Editing a nanobody against a CdiI immunity protein

The target is a CdiI immunity protein domain-containing protein from Erwiniaceae.

Target sequence: MDRISISELDNFIGVYFGHDYVMVEPGHEIEPKIQAYIHDMPDANLHALLADIELFLDECDDTEPDFRAHYKGEFAPANWDTTAQAFLARVQERVSAALKNRER

Starting nanobody, numbered sequentially along the chain: EVQLVESGGGLVQPGGSLTLSCAASGSTISTYVFAWYRQAPGKKRELVAGISPRGSTRYMDSVKGRFTISRDNAKNSVYLQMNSLRAEDTAVYYCAALNVVLSSGSRPKRYWGQGTLVTVSS

Here is the predicted structure of the unmutated complex.
Amino acid sequence: MDRISISELDNFIGVYFGHDYVMVEPGHEIEPKIQAYIHDMPDANLHALLADIELFLDECDDTEPDFRAHYKGEFAPANWDTTAQAFLARVQERVSAALKNRER
Amino acid sequence: EVQLVESGGGLVQPGGSLTLSCAASGSTISTYVFAWYRQAPGKKRELVAGISPRGSTRYMDSVKGRFTISRDNAKNSVYLQMNSLRAEDTAVYYCAALNVVLSSGSRPKRYWGQGTLVTVSS
């Protein structure tokens, strides 16, 4: 796990779900934060986020404990009424849809 | 990293208006969220208004319709237009900024100005 670079996923979680999330997008619901990220970011960041999620899922041994250990002290999916698997799948779905909508 | 300097505070009568400015230096601001916070003596610092990199705005309930946050990325500045001022608006006002687009290995960080005093008194 420590050998992979998933900096866009780290930034997404750290900015929109981390200590200062109220300043960025207030509230304790996941969907508005995903939408704020999509609205704030250029396509390159959206592509990087999808690639990082795929890399994390491909490289982890067990998604839930590996995700929890990686984001310990910053983001715990259970506190947001989700699991790591469900959270990442939802982010993938919303970001992929947004990229398709930006295509003409 | 960005440095923030607030200006425009002062003494104003109830019902009056004042414009606060937050001048940023050390970085361009196009990818930053900005917010105005305020802190009255003996109270917690509270979020007053926020503006996203793309210009979406939000306000605390007590200032909606009276305050307007705006940004001018070309001037590297953020503003708070305060109208219909009340005694309860008396506070030190702080500009805060956070970059939502980070380079690899960077951590999110909230930057603060030193504050500007607004006094609403007859």

All structures here, and all calls on whether an edit helps binding, are computed rather than measured.

The first candidate applies Pro53Tyr and Leu102Gln to the starting nanobody, our initial template. Pro53 in CDR2 rests on target Asp40, and Leu102 in CDR3 lies against target Asn11 and Val15. The pair is predicted to be strongly affinity-reducing. No reliable bound structure emerges, so contacts cannot tell us which edit is responsible, and the template stands.

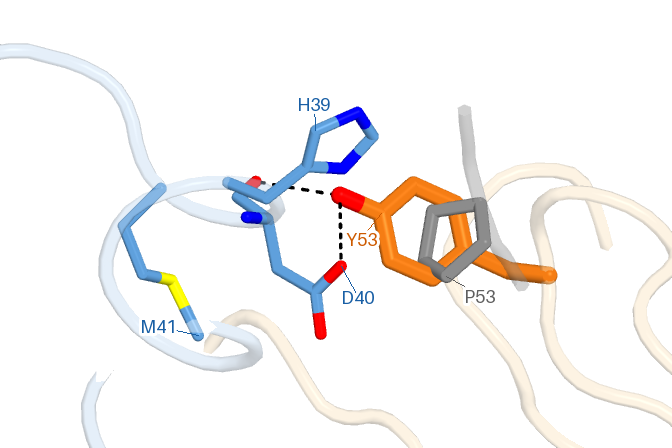
Pro53Tyr beside target His39, Asp40 and Met41, with the old side chain gray, the new one orange and target residues blue. These views use one predicted model apiece and draw its polar contacts as dashes; the description keeps to bonds found in a majority of the models.

The next candidate combines Ser52Tyr and Arg54Thr in CDR2. Ser52 grazes target Asp40, while Arg54 forms a salt bridge with that aspartate and leans on target His39. Relative to the template, this is predicted to be a far poorer binder. Its placement is uncertain, but adding bulk while removing a positive charge may suit this acidic spot badly.

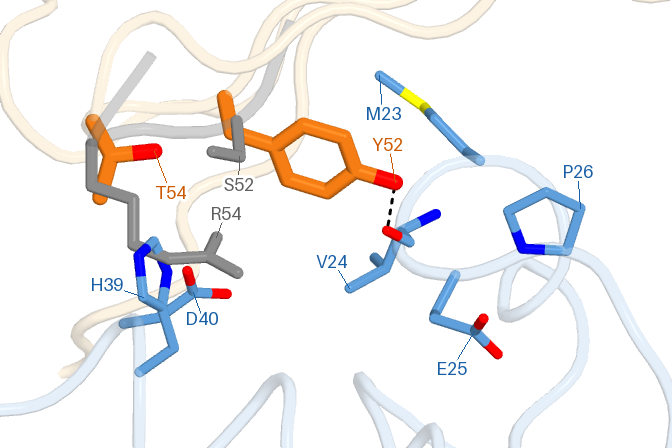
Ser52Tyr and Arg54Thr with target Val24, Glu25, His39 and Asp40.

Leu102Met and Arg110Tyr both fall in CDR3. Leu102 touches target Asn11 and Val15, and Arg110 lies on target Met23 and pairs with Asp20. The computed call is unfavorable. Met102 keeps Asn11 but loses Val15, and Tyr110 keeps its packing without the salt bridge. Binder Leu98 also loses target Asp20 and Val24. Thinner packing may outweigh a new hydrogen bond from binder Ser104 to target Ser7.

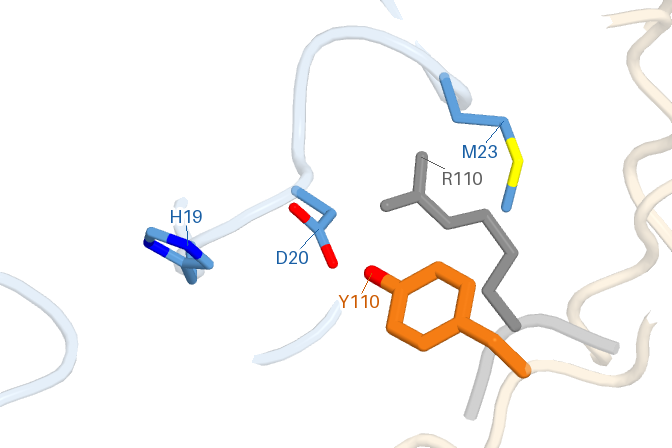
Arg110Tyr with target His19, Asp20 and Met23.

Ala96Tyr and Arg110Asn alter two CDR3 residues that touch target Met23, the arginine also pairing with target Asp20. With these edits, binding is expected to fall steeply. Neither new residue holds a steady contact, and the binder sits differently: its Ala35 leaves Met23 and its Arg54 reaches target Val24 and Glu25. Perhaps tyrosine cannot fit where alanine did, though the two edits are not separated.

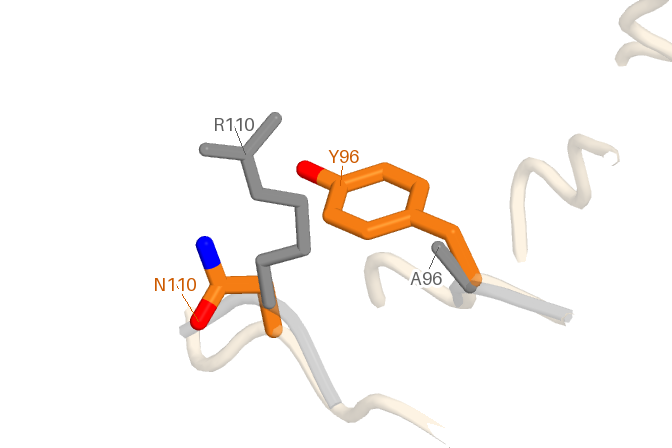
Ala96Tyr and Arg110Asn, with the old binder laid onto the new pose and no target residue close enough to draw.

Ser52Arg replaces only the small CDR2 residue at the edge of target Asp40. The prediction classes it as affinity-enhancing, and this candidate becomes the template. Arg52 forms salt bridges with target Glu25 and Asp40 and a hydrogen bond to the backbone of target Val24, although binder Val33 loses its contact with Val24. The likely reason is reach combined with charge: arginine can place its broad, positive tip between carboxylates that serine is too short to engage.

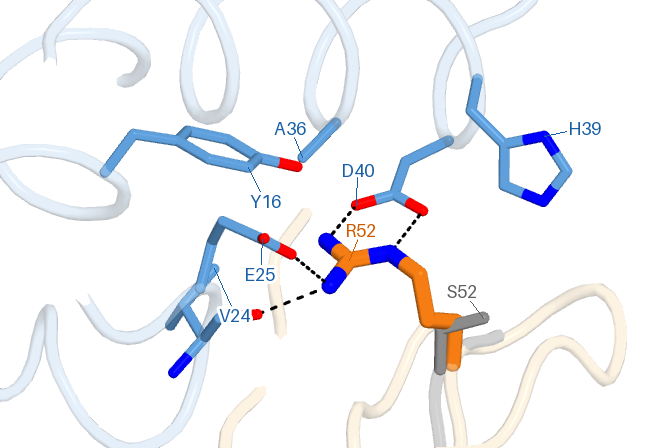
Ser52Arg with target Val24, Glu25, Ala36 and Asp40.

Arg52Ser now comes with Val100Tyr. Arg52 links target Glu25 and Asp40, and Val100 in CDR3 nestles among target Val15, Tyr16, Asp40 and Met41. The candidate is modelled as a much poorer binder than the template, with no dependable pose. Serine cannot supply the salt bridges, and a tyrosine ring may crowd the space that valine fills.

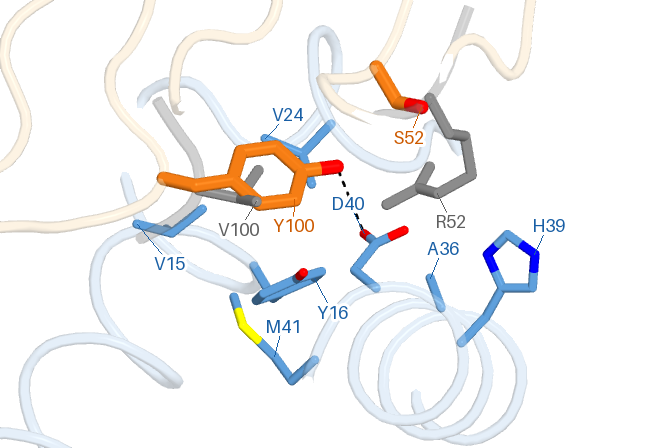
Arg52Ser and Val100Tyr with target Val15, Tyr16, Val24, Asp40 and Met41.

Next are Arg58Asn and Val101Ile. Arg58 in CDR2 touches target Pro26 and hydrogen-bonds to the backbone of target Met23, while Val101 in CDR3 meets target Met41. The computed verdict is favorable, and both edits enter the template. Asn58 keeps Pro26 without the hydrogen bond, and Ile101 keeps Met41. Binder Val33 and Arg52 now pack against target Val24, and binder Leu47 against target Val22. In exchange, Arg52 loses its backbone hydrogen bond, and binder Leu98 and Val100 leave target Val24 and Asp40, respectively. The overall fit may be better, but neither edit can take the credit alone.

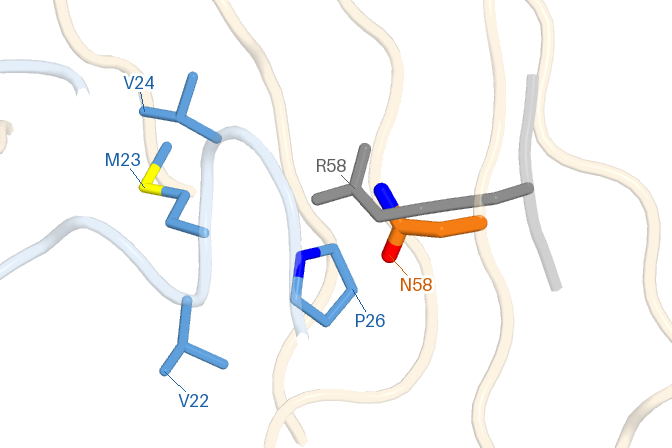
Arg58Asn with target Val22, Met23, Val24 and Pro26.

Arg110Leu changes just the CDR3 arginine that lies along target Asp20 and Met23 and pairs with the aspartate. Predicted binding stays about flat, and the template keeps Arg110. Leu110 touches both target residues without a salt bridge. Binder Tyr37 and Leu47 gain Met23 as Ala96 loses it, and binder Leu98 and Leu102 lose target Asp20 and Val15, respectively. The charge therefore seems dispensable, provided the side chain packs suitably.

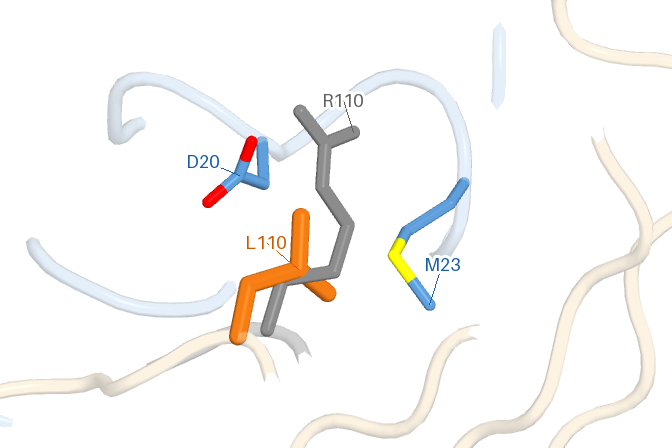
Arg110Leu with target Asp20 and Met23.

Arg52Ser and Arg54Gly shorten two CDR2 side chains. Arg52 lies on target Val24 and Ala36 while bridging Glu25 and Asp40, and Arg54 rests on target His39. The pair is predicted to be affinity-reducing. Ser52 and Gly54 only skim the target, and the lost salt bridges and packing probably cost more than binder Leu98 recovers by returning to Val24.

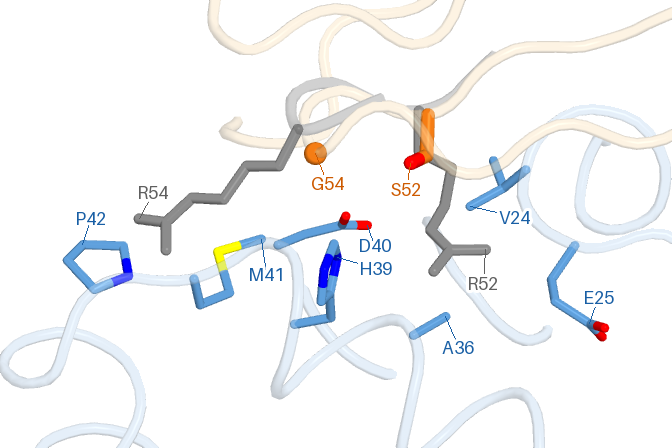
Arg52Ser and Arg54Gly with target Glu25, Ala36, His39 and Asp40.

Arg52Gln and Ser104Gly change the arginine between target Glu25 and Asp40 and a CDR3 serine that brushes target Ser7. Compared with the template, the result is expected to bind far more weakly. Gln52 hydrogen-bonds to the backbone of target Val24, Gly104 remains marginal, and binder Leu102 loses target Val15. Glutamine is fairly long and polar but neutral, which suggests that hydrogen bonding cannot replace the charge here. Added flexibility from glycine may also contribute.

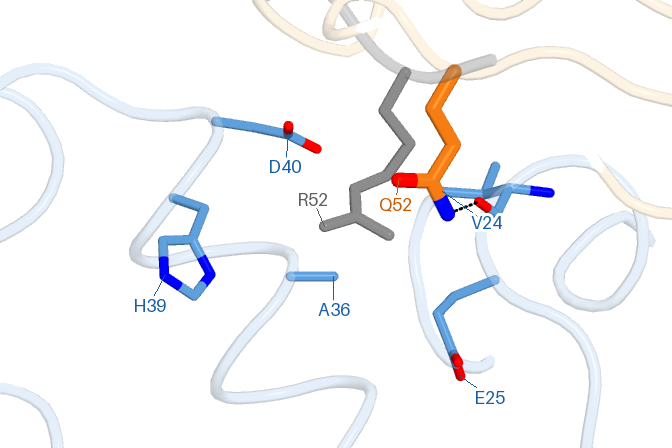
Arg52Gln with target Val24, Glu25, Ala36 and Asp40.

Arg54Lys and Ser56Ile both face target His39 from CDR2, where Arg54 presses on it and Ser56 hardly reaches it. The computed call is neutral, so the template is unchanged. Both new side chains pack against His39, and Lys54 hydrogen-bonds to its backbone. Extra contacts need not bring a predicted gain.

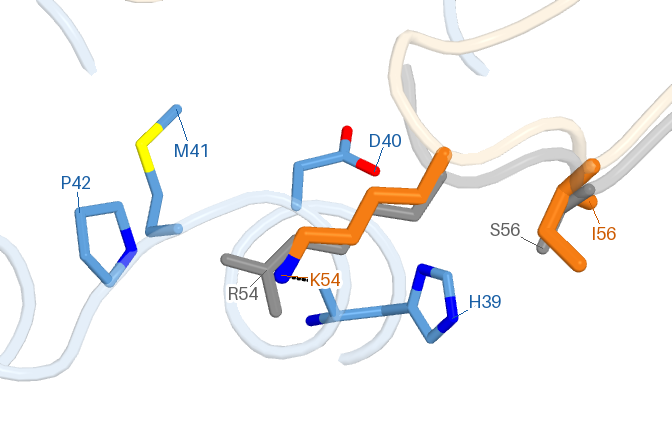
Arg54Lys and Ser56Ile with target His39, Asp40, Met41 and Pro42.

Arg52Phe and Ser104Asn revisit the arginine that bridges target Glu25 and Asp40 and the serine near target Ser7. If they are applied, modelled binding drops sharply. There is no trustworthy structure to inspect, but a nonpolar ring would plausibly be a poor partner for neighbouring carboxylates.

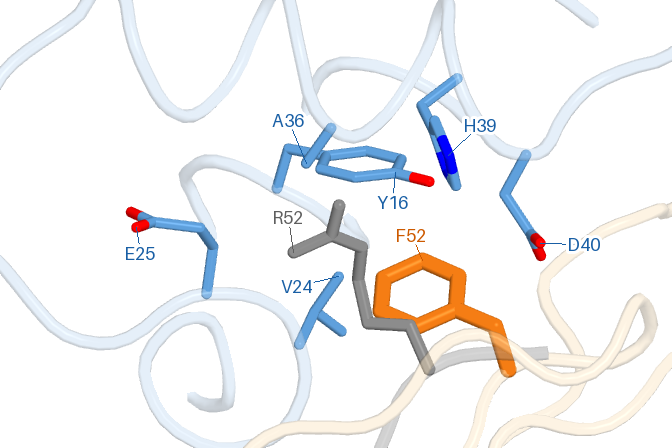
Arg52Phe with target Tyr16, Val24, Glu25 and Asp40.

Arg52Ser and Arg107Glu involve separate acidic sites: Arg52 pairs with target Glu25 and Asp40, and Arg107 in CDR3 with target Glu74. The prediction is a large loss of affinity. Ser52 scarcely meets the target and Glu107 has no stable contact, although binder Arg54 gains a hydrogen bond to the target His39 backbone and binder Leu98 regains target Val24. Losing salt bridges at both sites is the likely cause, possibly compounded by repulsion between Glu107 and Glu74.

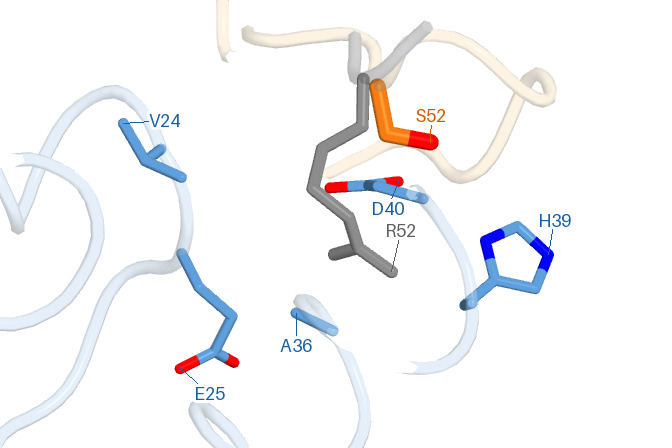
Arg52Ser with target Val24, Glu25, His39 and Asp40.

Arg52Thr and Asn58Ile put branched side chains into CDR2, where Arg52 spans target Glu25 and Asp40 and Asn58 touches target Pro26. They are predicted to make a far poorer binder than the template. Ile58 still touches Pro26, whereas Thr52 only grazes target Val24. The missing arginine contacts are the simplest explanation.

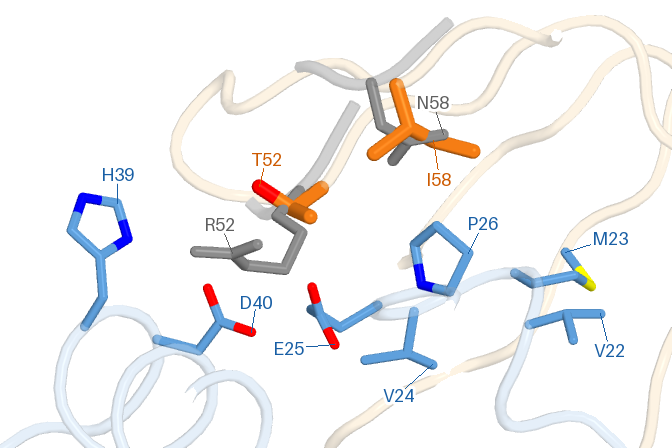
Arg52Thr and Asn58Ile with target Val24, Glu25, Pro26 and Asp40.

Ser106Glu and Pro108Tyr lie in CDR3. Ser106 has no lasting contact, and Pro108 sits on target Gly14 and Val15. The computed call is favorable, and this candidate becomes the template. Tyr108 keeps the proline's contacts, extends onto target Asn11 and hydrogen-bonds to target Glu74. Both new residues also hydrogen-bond to Asn11 through their backbones. Elsewhere, binder Tyr37 and Leu47 gain target Met23 and binder Arg54 bonds to the target His39 backbone, while binder Ala96, Leu98 and Leu102 shed some packing. Tyrosine offers a ring, a hydroxyl and a backbone NH that proline lacks, which may help seat the loop, but its effect is not isolated from that of Glu106.

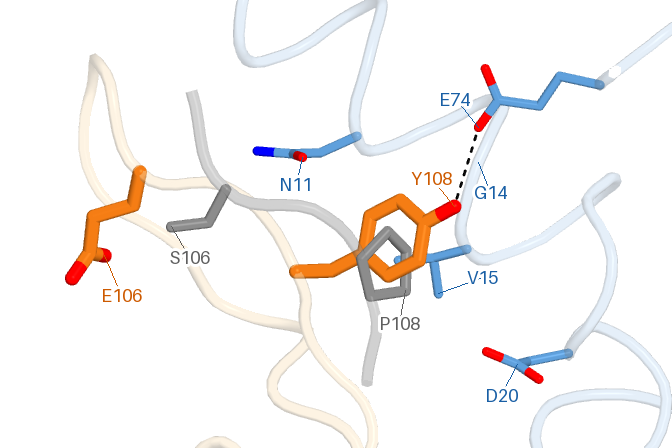
Ser106Glu and Pro108Tyr with target Asn11, Gly14, Val15 and Glu74.

Val33Ala trims a CDR1 residue lying against target Met23 and Val24. Binding is expected to stay roughly level, and the template retains valine. Ala33 makes only glancing contact with either residue, so this packing appears to contribute little.

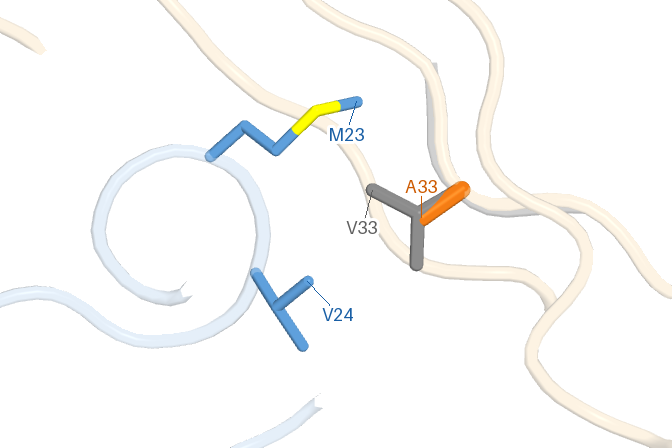
Val33Ala with target Met23 and Val24.

Arg54Trp and Ile101His introduce aromatic rings. Arg54 touches target His39 and Asp40 and bonds to the His39 backbone, while Ile101 covers target Met41 and Pro42. The pair is predicted to be strongly affinity-reducing. Trp54 preserves the arginine's contacts, and His101 keeps Pro42 but trades Met41 for a hydrogen bond to target Asn45. Binder Tyr37 loses target Met23, binder Arg52 its packing on Asp40, and binder Leu102 its backbone bond to Asn45. Poorer nonpolar contact at Met41, less positive charge near Asp40, or both may be responsible.

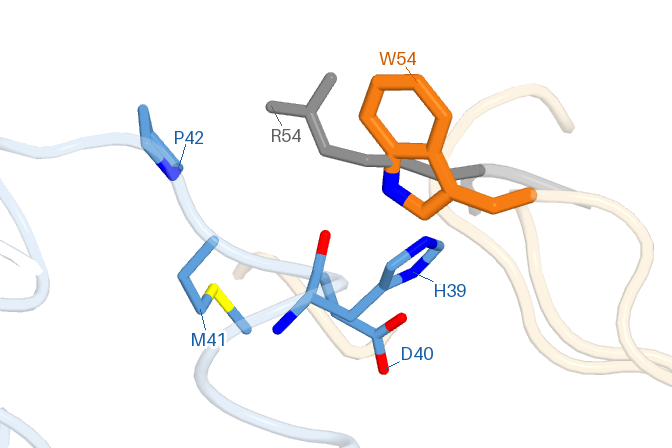
Arg54Trp with target His39, Asp40, Met41 and Pro42.

The best design overall carries Ser52Arg, Arg58Asn, Val101Ile, Ser106Glu and Pro108Tyr. It is predicted to bind far better than the starting nanobody, and its interface is modelled with confidence.

Final sequence: EVQLVESGGGLVQPGGSLTLSCAASGSTISTYVFAWYRQAPGKKRELVAGIRPRGSTNYMDSVKGRFTISRDNAKNSVYLQMNSLRAEDTAVYYCAALNVILSSGERYKRYWGQGTLVTVSS

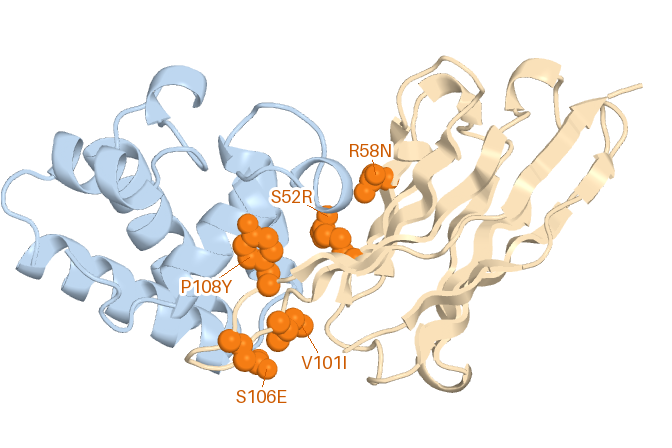
The whole final complex, with the target pale blue, the binder pale orange and side chains that differ from the start as orange spheres.

For this target, the predictions most clearly favor arginine at binder position 52, reaching target Glu25 and Asp40. It helps as a lone edit, and every candidate that removes it fares worse, though each also carries a second edit. In CDR3 they favor aliphatic Val100 and Ile101 against target Val15, Met41 and Pro42, and the Glu106, Arg107, Tyr108 stretch along target Asn11, with the latter two also engaging target Glu74. Binder Ala35, Tyr37, Leu47 and Leu98 give target Met23 largely nonpolar surroundings, and Asn58 suffices beside target Pro26.

There is latitude for alanine at binder position 33, leucine at 110, and lysine at 54 together with isoleucine at 56. On the evidence of paired edits, the predictions argue against short or uncharged residues at 52, loss of the positive charge at 54 or 107, and aromatic rings in place of the compact side chains at 53, 96, 100 and 101.